Target, a CoA-binding domain-containing protein from Chytridiomycetes: MTPPTYSSAAKMALAQAQFFKQGKFAVVGASQDPSKFGYKVLKWYLNHDLPVVPINPNGRAIDNIPTLLSLSALPCASSYAISVITPPSVTRGVIAQAEELGIRHVWLQPGAEDAEALATATASGMNVIAGGGVCVLVSGSEAMRAAAKL

Starting antibody Fv, numbered sequentially along each chain: VH: QVQLVQSGAEVKKPGSSVKVSCKASGGTDANSVISWVRQAPGQGLEWMGWIIPRLGIPNYAQKFQGRVIITADESSNTAYMELNSLKSEDTAVYYCAKMVRIREGDDPLYSYWVMAIWGQGTMVTVSS VL: DIVLTQTPLSLPVSLGDQASISCRSSQSLVLSDGSSNLHWYLQKPGQSPKLLIYKASNRFSGVPDRFSGSGSGTDFTLKISRVEAEDLGVYFCSQFFGSPSITFGAGTKLELK

Backbone model:
């Protein structure tokens, strides 16, 4: 029995729903600066009462939420789904580390996409959400509802 | 109407260990941070460490690194603090405290966490 | 670690007096939004600490308006405009800023003369 073929939009919606099935989240490139996208994405998770930890090499707490220096500090890192808000060249390293840690769900937020990182994530069998301007701030609530139906 | 209820007082001998529980009742934020703070008789407050229970991520004050283990059980909404190799100077009241989310202004994107809910305290006496 | 230094350590008062307590931080506590990450607690005899003021100047829910906090950066003040009997106890300042550690000042005991 061959699996059904889905349109590009249906595959993206399924990938987003599968991302939220993880139940534990990290925001790579989180920022303490409220004007930055990395802050807004972190706050989206917090405002939706999702368990989330910010990742930033500067280690500064964000609104008194503790920050981790890297993905390697996550306990049982493979159980996390990660949102990535980094420059494309930094994203390559983040994806390499995610692969080493067995992280399977990655959402490259707008501005973080990198062709090499995408190729690596796809070849590793990761569930990768990227491209088309798709961001958690816009489609995250629908994705969460869809995940509940899986 | 969140409350933190701690386990009862304990008397321990030097060299032993103690494990204090802190059960949260009422609504629980997925990103709660539970801190452990102790107070020796007649002394000030001393932070020992925290945990993010839903993520299992602890952090320890340097003074207690290697002697304290902070854990959480999601299914029972309970955090634990275990202090090993007890000494007489570890005689104190041990508190757990929880971060409460405060929304600033009308924008739901802006909020801040403060340590506002405290357990009743657990007296641990270490005597020979 | 950030050190918080409170003065005075003991503050004798009569009921109805104004009281003022200082807290100084070894490092700036300014957040990116310009506010300061300094908090005040009251511990009454035999009780757990209770939050009074957060982010230097914001009264927590249920805290009477006779309590006010001021200051920014490194120097902070808690004022009580008219001391009442239920205000007696030990006042602590506290911070949770930039570092994983939380620290407290040594406390100021507000007591009757």
């Amino acid at each position: 029995m061959t699996p059904p073929t889905y349109s590009s939009a249906a595959k993206m919606a399924l990938a987003q729903a599968q991302f939220f099935k993880q139940g534990k989240f990290a925001v790579v490139g989180a920022s303490q600066d409220p004007s930055k996208f990395g802050y807004k994405v972190l706050k989206w998770y917090l405002n939706h009462d999702l368990p989330v930890v910010p990742i930033n090499p500067n280690g500064r707490a964000i609104d008194n939420i503790p920050t981790l220096l890297s993905l390697s500090a996550l306990p049982c890192a493979s159980s996390y789904a990660i949102s990535v808000i980094t420059p494309p060249s930094v994203t390559r390293g983040v994806i390499a580390q995610a692969e080493e840690l067995g992280i399977r769900h990655v959402w490259l937020q707008p501005g973080a996409e990198d062709a090499e990182a995408l190729a690596t994530a796809t070849a590793s069998g990761m569930n990768v959400i990227a491209g088309g301007g798709v961001c958690v701030l816009v489609s995250g609530s629908e994705a969460m509802r869809a995940a509940a139906k899986l | 109407q969140v409350q933190l209820v701690q386990s009862g007082a304990e008397v321990k001998k030097p060299g032993s260990s103690v494990k204090v529980s802190c059960k949260a009742s009422g609504g629980t934020d997925a990103n709660s941070v539970i801190s452990w703070v102790r107070q020796a008789p007649g002394q000030g407050l001393e932070w020992m460490g925290w945990i993010i229970p839903r993520l299992g991520i602890p952090n320890y004050a340097q003074k207690f690194q290697g002697r304290v283990i902070i854990t959480a059980d999601e299914s029972s909404n309970t955090a634990y603090m275990e202090l090993n190799s007890l000494k007489s100077e570890d005689t104190a009241v041990y508190y757990c405290a929880k971060m409460v989310r405060i929304r600033e202004g009308d924008d739901p994107l802006y909020s801040y966490w403060v340590m506002a809910i405290w357990g009743q305290g657990t007296m641990v006496t270490v005597s020979s | 670690d950030i050190v918080l230094t409170q003065t005075p350590l003991s503050l004798p008062v009569s009921l109805g007096d104004q009281a003022s307590i200082s807290c100084r931080s070894s490092q700036s506590l300014v957040l990116s939004d310009g506010s300061s990450n300094l908090h005040w607690y009251l511990q009454k005899p035999g009780q757990s600490p209770k939050l009074l003021i957060y982010k230097a100047s914001n009264r927590f829910s249920g805290v009477p308006d006779r309590f006010s906090g001021s200051g920014s950066g490194t120097d902070f003040t808690l004022k009580i405009s008219r001391v009442e009997a239920e205000d007696l106890g030990v006042y602590f300042c506290s911070q949770f800023f930039g570092s994983p550690s939380i620290t407290f000042g040594a406390g100021t005991k507000l007591e009757l003369k």

All structures and binding changes here are computed predictions for each variant, not measurements.

## Trial 1

VH Ser111 to His was paired with VH Tyr112 to Ser in CDR-H3. Ser111 had hydrogen-bonded to target Lys43, while Tyr112 lay against target Asp63 and Asn64, hydrogen-bonding to the latter. The pair badly hurt predicted binding. The variant could not be placed reliably, and either the added bulk or the missing ring may have been responsible.

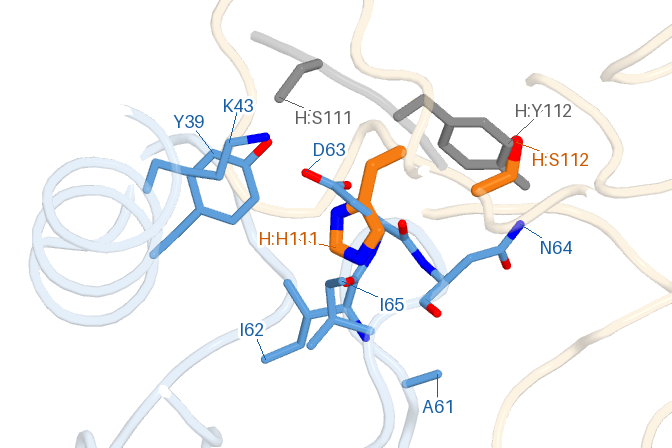
VH Ser111 to His and Tyr112 to Ser, overlaid on the earlier pose near target Lys43, Asp63 and Asn64, with old side chains gray, new ones orange and target residues blue. Each close-up shows one of several predicted models, with close polar atoms joined by dashes; the discussion ignores those that don't recur across predictions.

## Trial 2

VH Asn31 to Arg came with VH Leu55 to Ser. In CDR-H1, Asn31 had touched target Leu46 and hydrogen-bonded to the backbone of target Leu50 and Val52. In CDR-H2, Leu55 had nestled among target Lys24, Pro51, Val52, Val53 and Tyr80. Afterward, predicted affinity was far lower. No dependable pose emerged, plausibly because a polar anchor and a hydrophobic one were altered together.

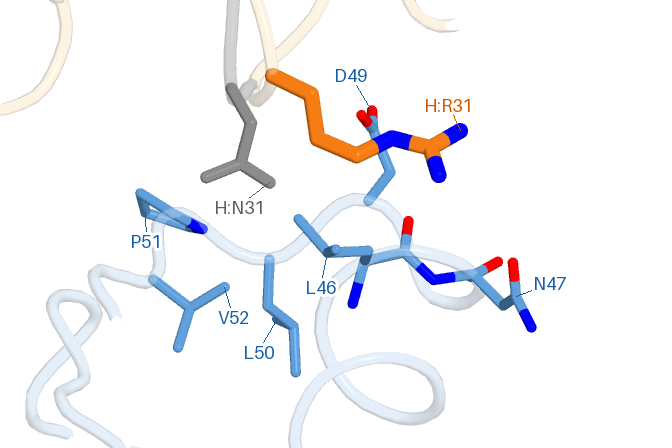
VH Asn31 to Arg, overlaid on the earlier pose near target Leu46, Leu50 and Val52.

## Trial 3

VH Trp50 to Tyr changed a CDR-H2 ring resting on target Pro66. The modelled affinity trailed the template's by a wide margin. The binding mode became uncertain, suggesting that the larger indole was needed to cover the proline or support neighboring loops.

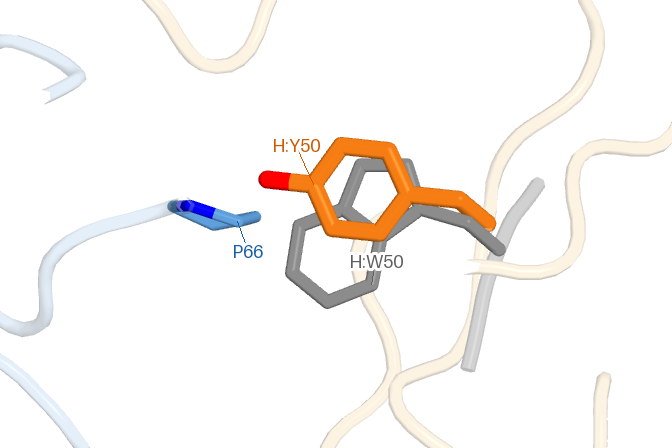
VH Trp50 to Tyr beside target Pro66.

## Trial 4

VH Ile57 to Val accompanied VH Tyr112 to Lys. Ile57, in CDR-H2, had contacted target Val53, Leu68 and Pro75, and Tyr112 target Asp63 and Asn64. The combination sharply weakened predicted binding. With no trustworthy pose, thinner hydrophobic packing and loss of the ring both remained possible causes.

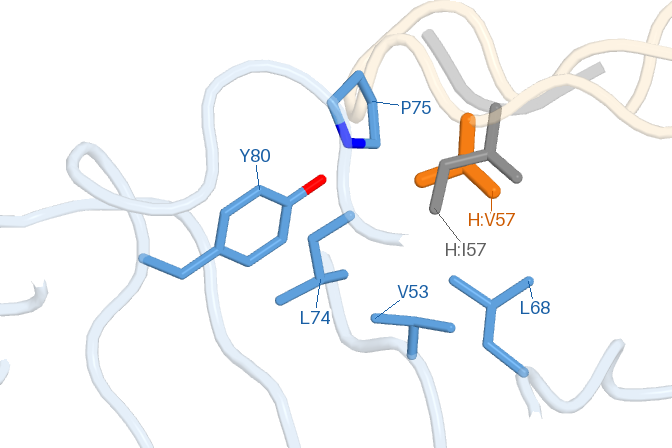
VH Ile57 to Val near target Val53, Leu68 and Pro75.

## Trial 5

VH Trp113 to Tyr was combined with VL Val30 to Leu. Trp113, in CDR-H3, had touched target Leu46, Asp63 and Ile65, with backbone hydrogen bonds to target Asp63 and Asn64. Val30, in CDR-L1, had no lasting contact. After these mutations, predicted affinity was higher, and the variant became the template.

Tyr113 kept only the Asn64 bond and Ile65 packing, and Leu30 stayed off the target, but VL Phe97 gained target Ala61, Asn64 and Pro66. The loops may have settled differently, though neither mutation was tested alone.

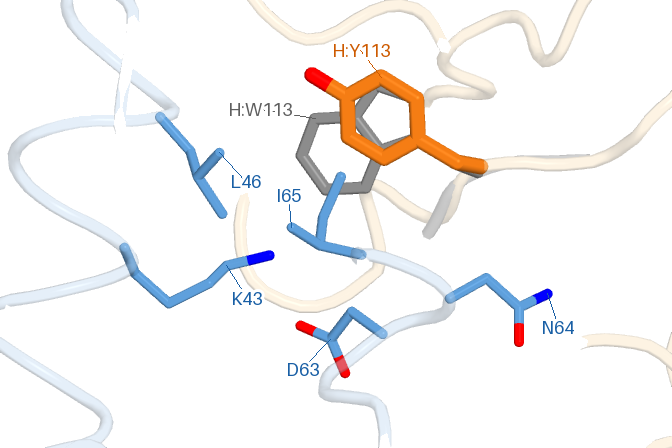
VH Trp113 to Tyr among target Leu46, Asp63, Asn64 and Ile65.

## Trial 6

VH Asn31 to Asp altered the amide bonded to the backbone of target Leu50 and Val52. The computed affinity fell far short of the template's. Those bonds and the contact with target Leu46 vanished, leaving Asp31 near target Asp49. Aspartate cannot donate hydrogen bonds to backbone carbonyls, and charge repulsion probably compounded the loss.

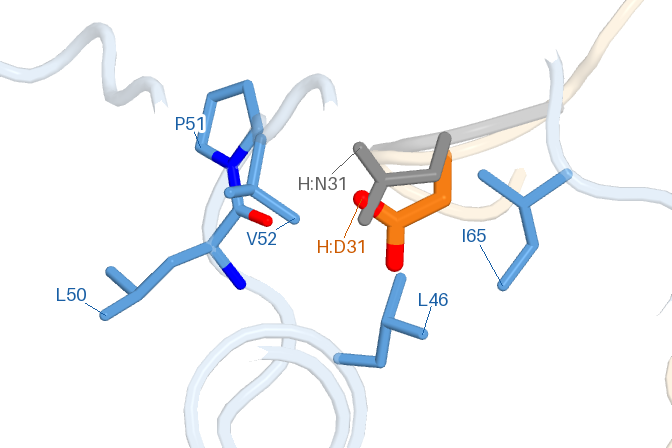
VH Asn31 to Asp near target Leu46, Leu50 and Val52.

## Trial 7

VH Tyr112 to His joined VL Phe97 to Leu. Tyr112 had leaned on target Asp63, and Phe97, in CDR-L3, on target Ala61, Asn64 and Pro66. Together they hurt predicted binding. His112 only grazed Asp63, while Leu97 contacted target Arg60 and bonded backbone to backbone with Ala61. VL Ser32 gained target Asp33. The smaller side chains may have covered this loop less well.

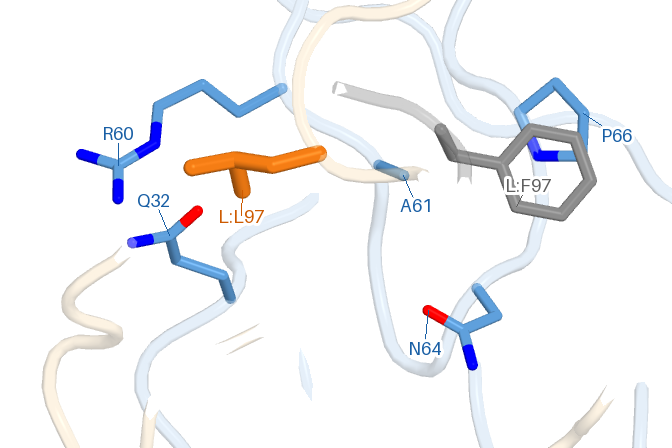
VL Phe97 to Leu near target Arg60, Ala61, Asn64 and Pro66.

## Trial 8

VH Ile52 to Ala was made with VH Tyr113 to Phe. Ile52, in CDR-H2, had touched target Pro66, while Tyr113 engaged target Asn64 and Ile65. Predicted affinity was much lower afterward. Phe113 preserved both contacts, but Ala52 no longer reached the proline and VH Leu55 lost target Val53. Shortening Ile52 was the likelier, though unproven, cause.

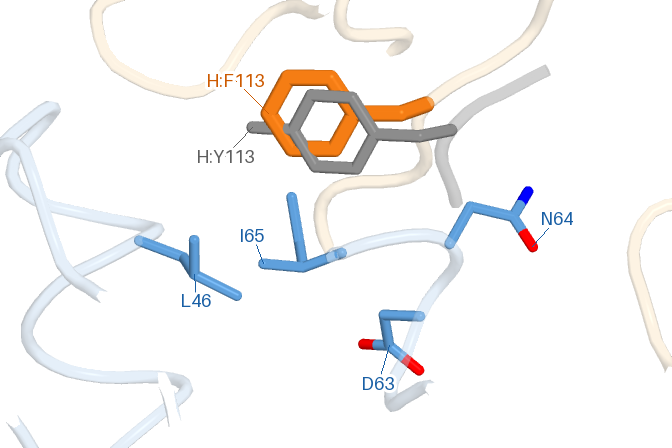
VH Tyr113 to Phe beside target Asn64 and Ile65.

## Trial 9

VH Asp29 to Asn was paired with VH Leu55 to Tyr. Asp29, in CDR-H1, had sat near the similarly charged target Asp49, and Leu55 between target Pro51, Val53 and Tyr80. The expected affinity lagged far behind the template's. No clear pose was found. Crowding by tyrosine may have outweighed any relief of repulsion.

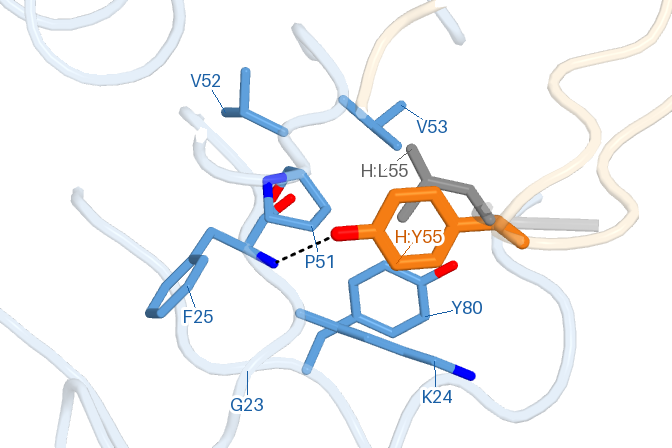
VH Leu55 to Tyr among target Lys24, Pro51, Val53 and Tyr80.

## Trial 10

VH Ser111 to Asp changed a residue whose backbone bonded to target Lys43. Predicted binding was about unchanged, and the template stayed. The bond survived, as suits a main-chain interaction, but no salt bridge appeared. VH Leu109 gained target Lys40 and Lys43, while VL Phe97 traded its earlier contacts for target Arg60, changes that perhaps cancelled out.

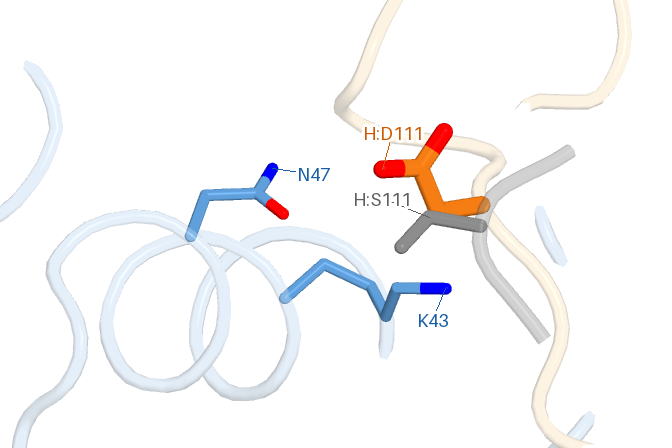
VH Ser111 to Asp near target Lys43 and Asn47.

## Trial 11

VH Asn31 to Gly came with VH Ile57 to Asn. Asn31 had bonded to the target backbone, and Ile57 had covered target Val53, Leu68 and Pro75. After both, modelled affinity was far lower. The complex could not be predicted reliably. Glycine offers no side-chain hydrogen bonds, and asparagine likely suited the nonpolar patch poorly.

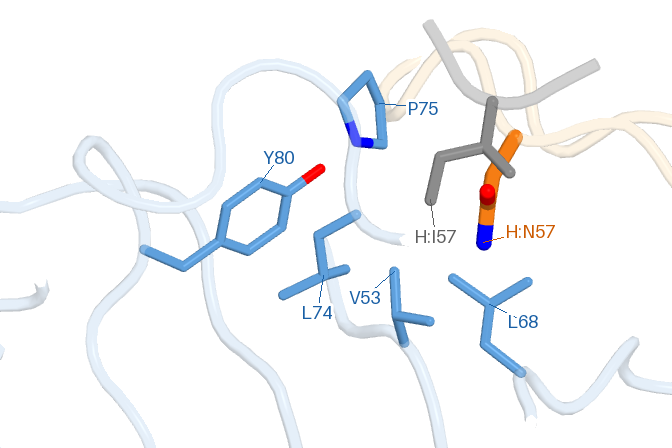
VH Ile57 to Asn near target Val53, Leu68 and Pro75.

## Trial 12

VH Tyr112 to Arg and VH Tyr113 to Ser replaced rings lying on target Asp63 and Ile65, respectively. Their predicted affinity trailed the template's. Arg112 formed a salt bridge with Asp63 and Ser113 kept the backbone bond to target Asn64, but the Ile65 packing disappeared, as did VL Phe97's contacts. The charge pair apparently did not repay the lost packing.

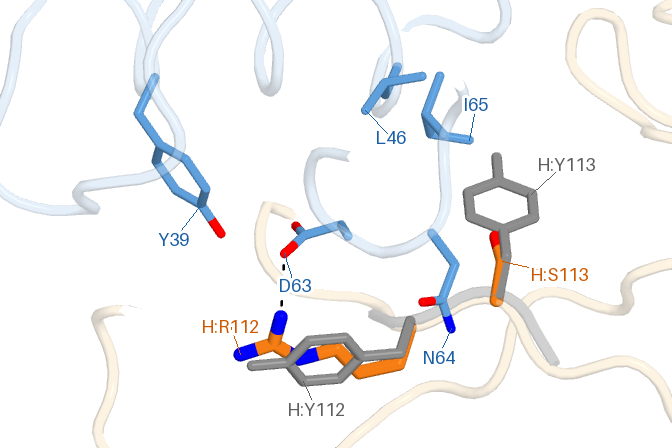
VH Tyr112 to Arg and Tyr113 to Ser along target Asp63, Asn64 and Ile65.

## Trial 13

VH Arg54 to Gln accompanied VH Leu55 to Phe. Both CDR-H2 residues had touched target Pro51, with Leu55 also reaching target Lys24, Val52, Val53 and Tyr80. The pair greatly reduced predicted binding. These contacts persisted, Gln54 added a backbone bond to Lys24, and VH Leu109 and VL Ser32 gained contacts. However, VH Ala30 lost target Asp49 and VH Ile57 lost Val53, suggesting that neighbors had been displaced.

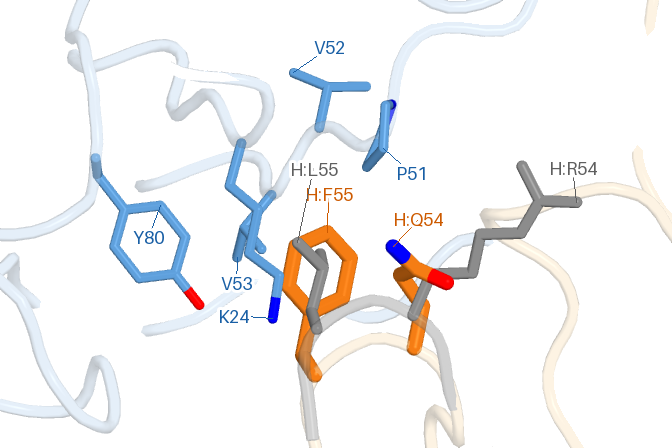
VH Arg54 to Gln and Leu55 to Phe near target Lys24, Pro51, Val53 and Tyr80.

## Trial 14

VH Gly56 to Tyr was combined with VL Ser32 to Arg. Gly56, in CDR-H2, had brushed target Pro75, and Ser32, in CDR-L1, target Gln32 and Pro34. Afterward, computed affinity was lower. Tyr56 remained peripheral, while Arg32 lay against Gln32 and formed a salt bridge with target Asp33. The contacts did not explain the decline, though replacing glycine may have strained its loop.

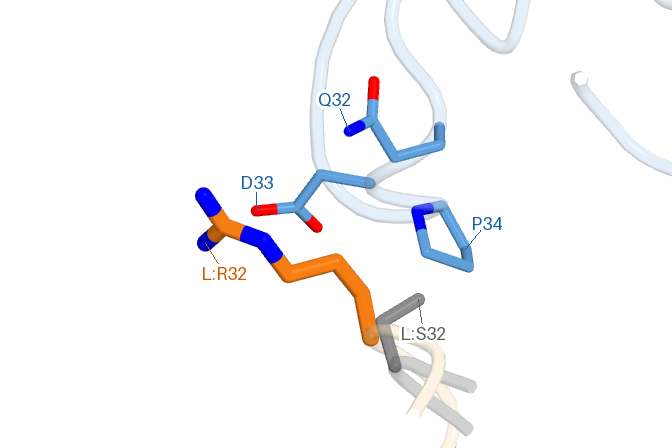
VL Ser32 to Arg near target Gln32, Asp33 and Pro34.

## Trial 15

VH Leu55 to Phe alone revisited the site lined by target Lys24, Pro51, Val52, Val53 and Tyr80. Its predicted affinity fell below the template's. Phe55 kept those partners and VH Pro108 gained target Asn47, but VH Ala30 and Ile57 lost the same contacts as in trial 13. The ring was probably too bulky, and the steeper drop in that trial implied a further cost from VH Arg54 to Gln.

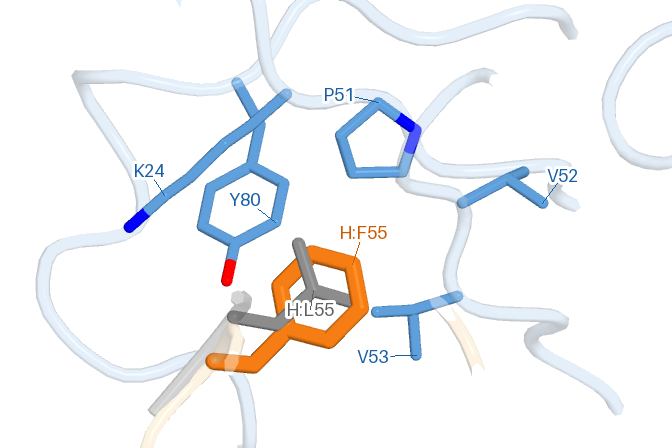
VH Leu55 to Phe among target Lys24, Pro51, Val53 and Tyr80.

## Trial 16

VL Gly98 to Gln added a side chain at a CDR-L3 position with no persistent target contact. It helped predicted binding and was carried forward. Gln98 hydrogen-bonded to target Arg60 and the backbone of target Asn58, and rested on target Gly59. VL Leu31 and Ser32 engaged target Gln32, although VL Phe97 gave up its earlier packing. The long, neutral amide likely reached polar groups that glycine had left unused.

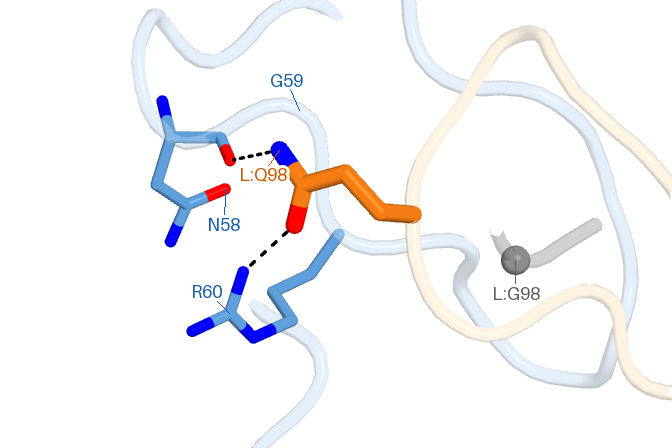
VL Gly98 to Gln beside target Asn58, Gly59 and Arg60.

## What the target wants

The best design carried VH Trp113 to Tyr, VL Val30 to Leu and VL Gly98 to Gln. Its interface was confidently modelled, and its predicted binding far exceeded the starting design's.

Final sequence: VH: QVQLVQSGAEVKKPGSSVKVSCKASGGTDANSVISWVRQAPGQGLEWMGWIIPRLGIPNYAQKFQGRVIITADESSNTAYMELNSLKSEDTAVYYCAKMVRIREGDDPLYSYYVMAIWGQGTMVTVSS VL: DIVLTQTPLSLPVSLGDQASISCRSSQSLLLSDGSSNLHWYLQKPGQSPKLLIYKASNRFSGVPDRFSGSGSGTDFTLKISRVEAEDLGVYFCSQFFQSPSITFGAGTKLELK

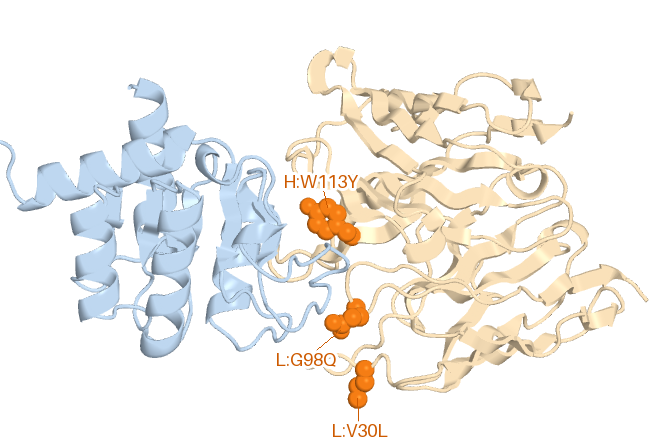
The final complex, with the target pale blue, the binder pale orange and the side chains that differ from the start as orange spheres.

The predictions favored keeping VH Asn31 as a neutral hydrogen-bond donor to the backbone of target Leu50 and Val52, VH Trp50 over target Pro66, and VH Leu55 as an aliphatic fit around target Val53. Paired trials gave weaker support for retaining VH Ile52, Arg54 and Ile57, and for tyrosines at VH 112 and 113 along target Asp63 to Ile65. VL Gln98 supplied a favorable amide for the target's Asn58 to Arg60 loop, and VH 111 tolerated serine or aspartate.

The predictions disfavored negative charge at VH 31, a smaller ring at VH 50 and aromatic bulk at VH 55. Variants that gained salt bridges to target Asp33 or Asp63 still had lower predicted affinity, so close packing and neutral hydrogen bonds looked the better priorities.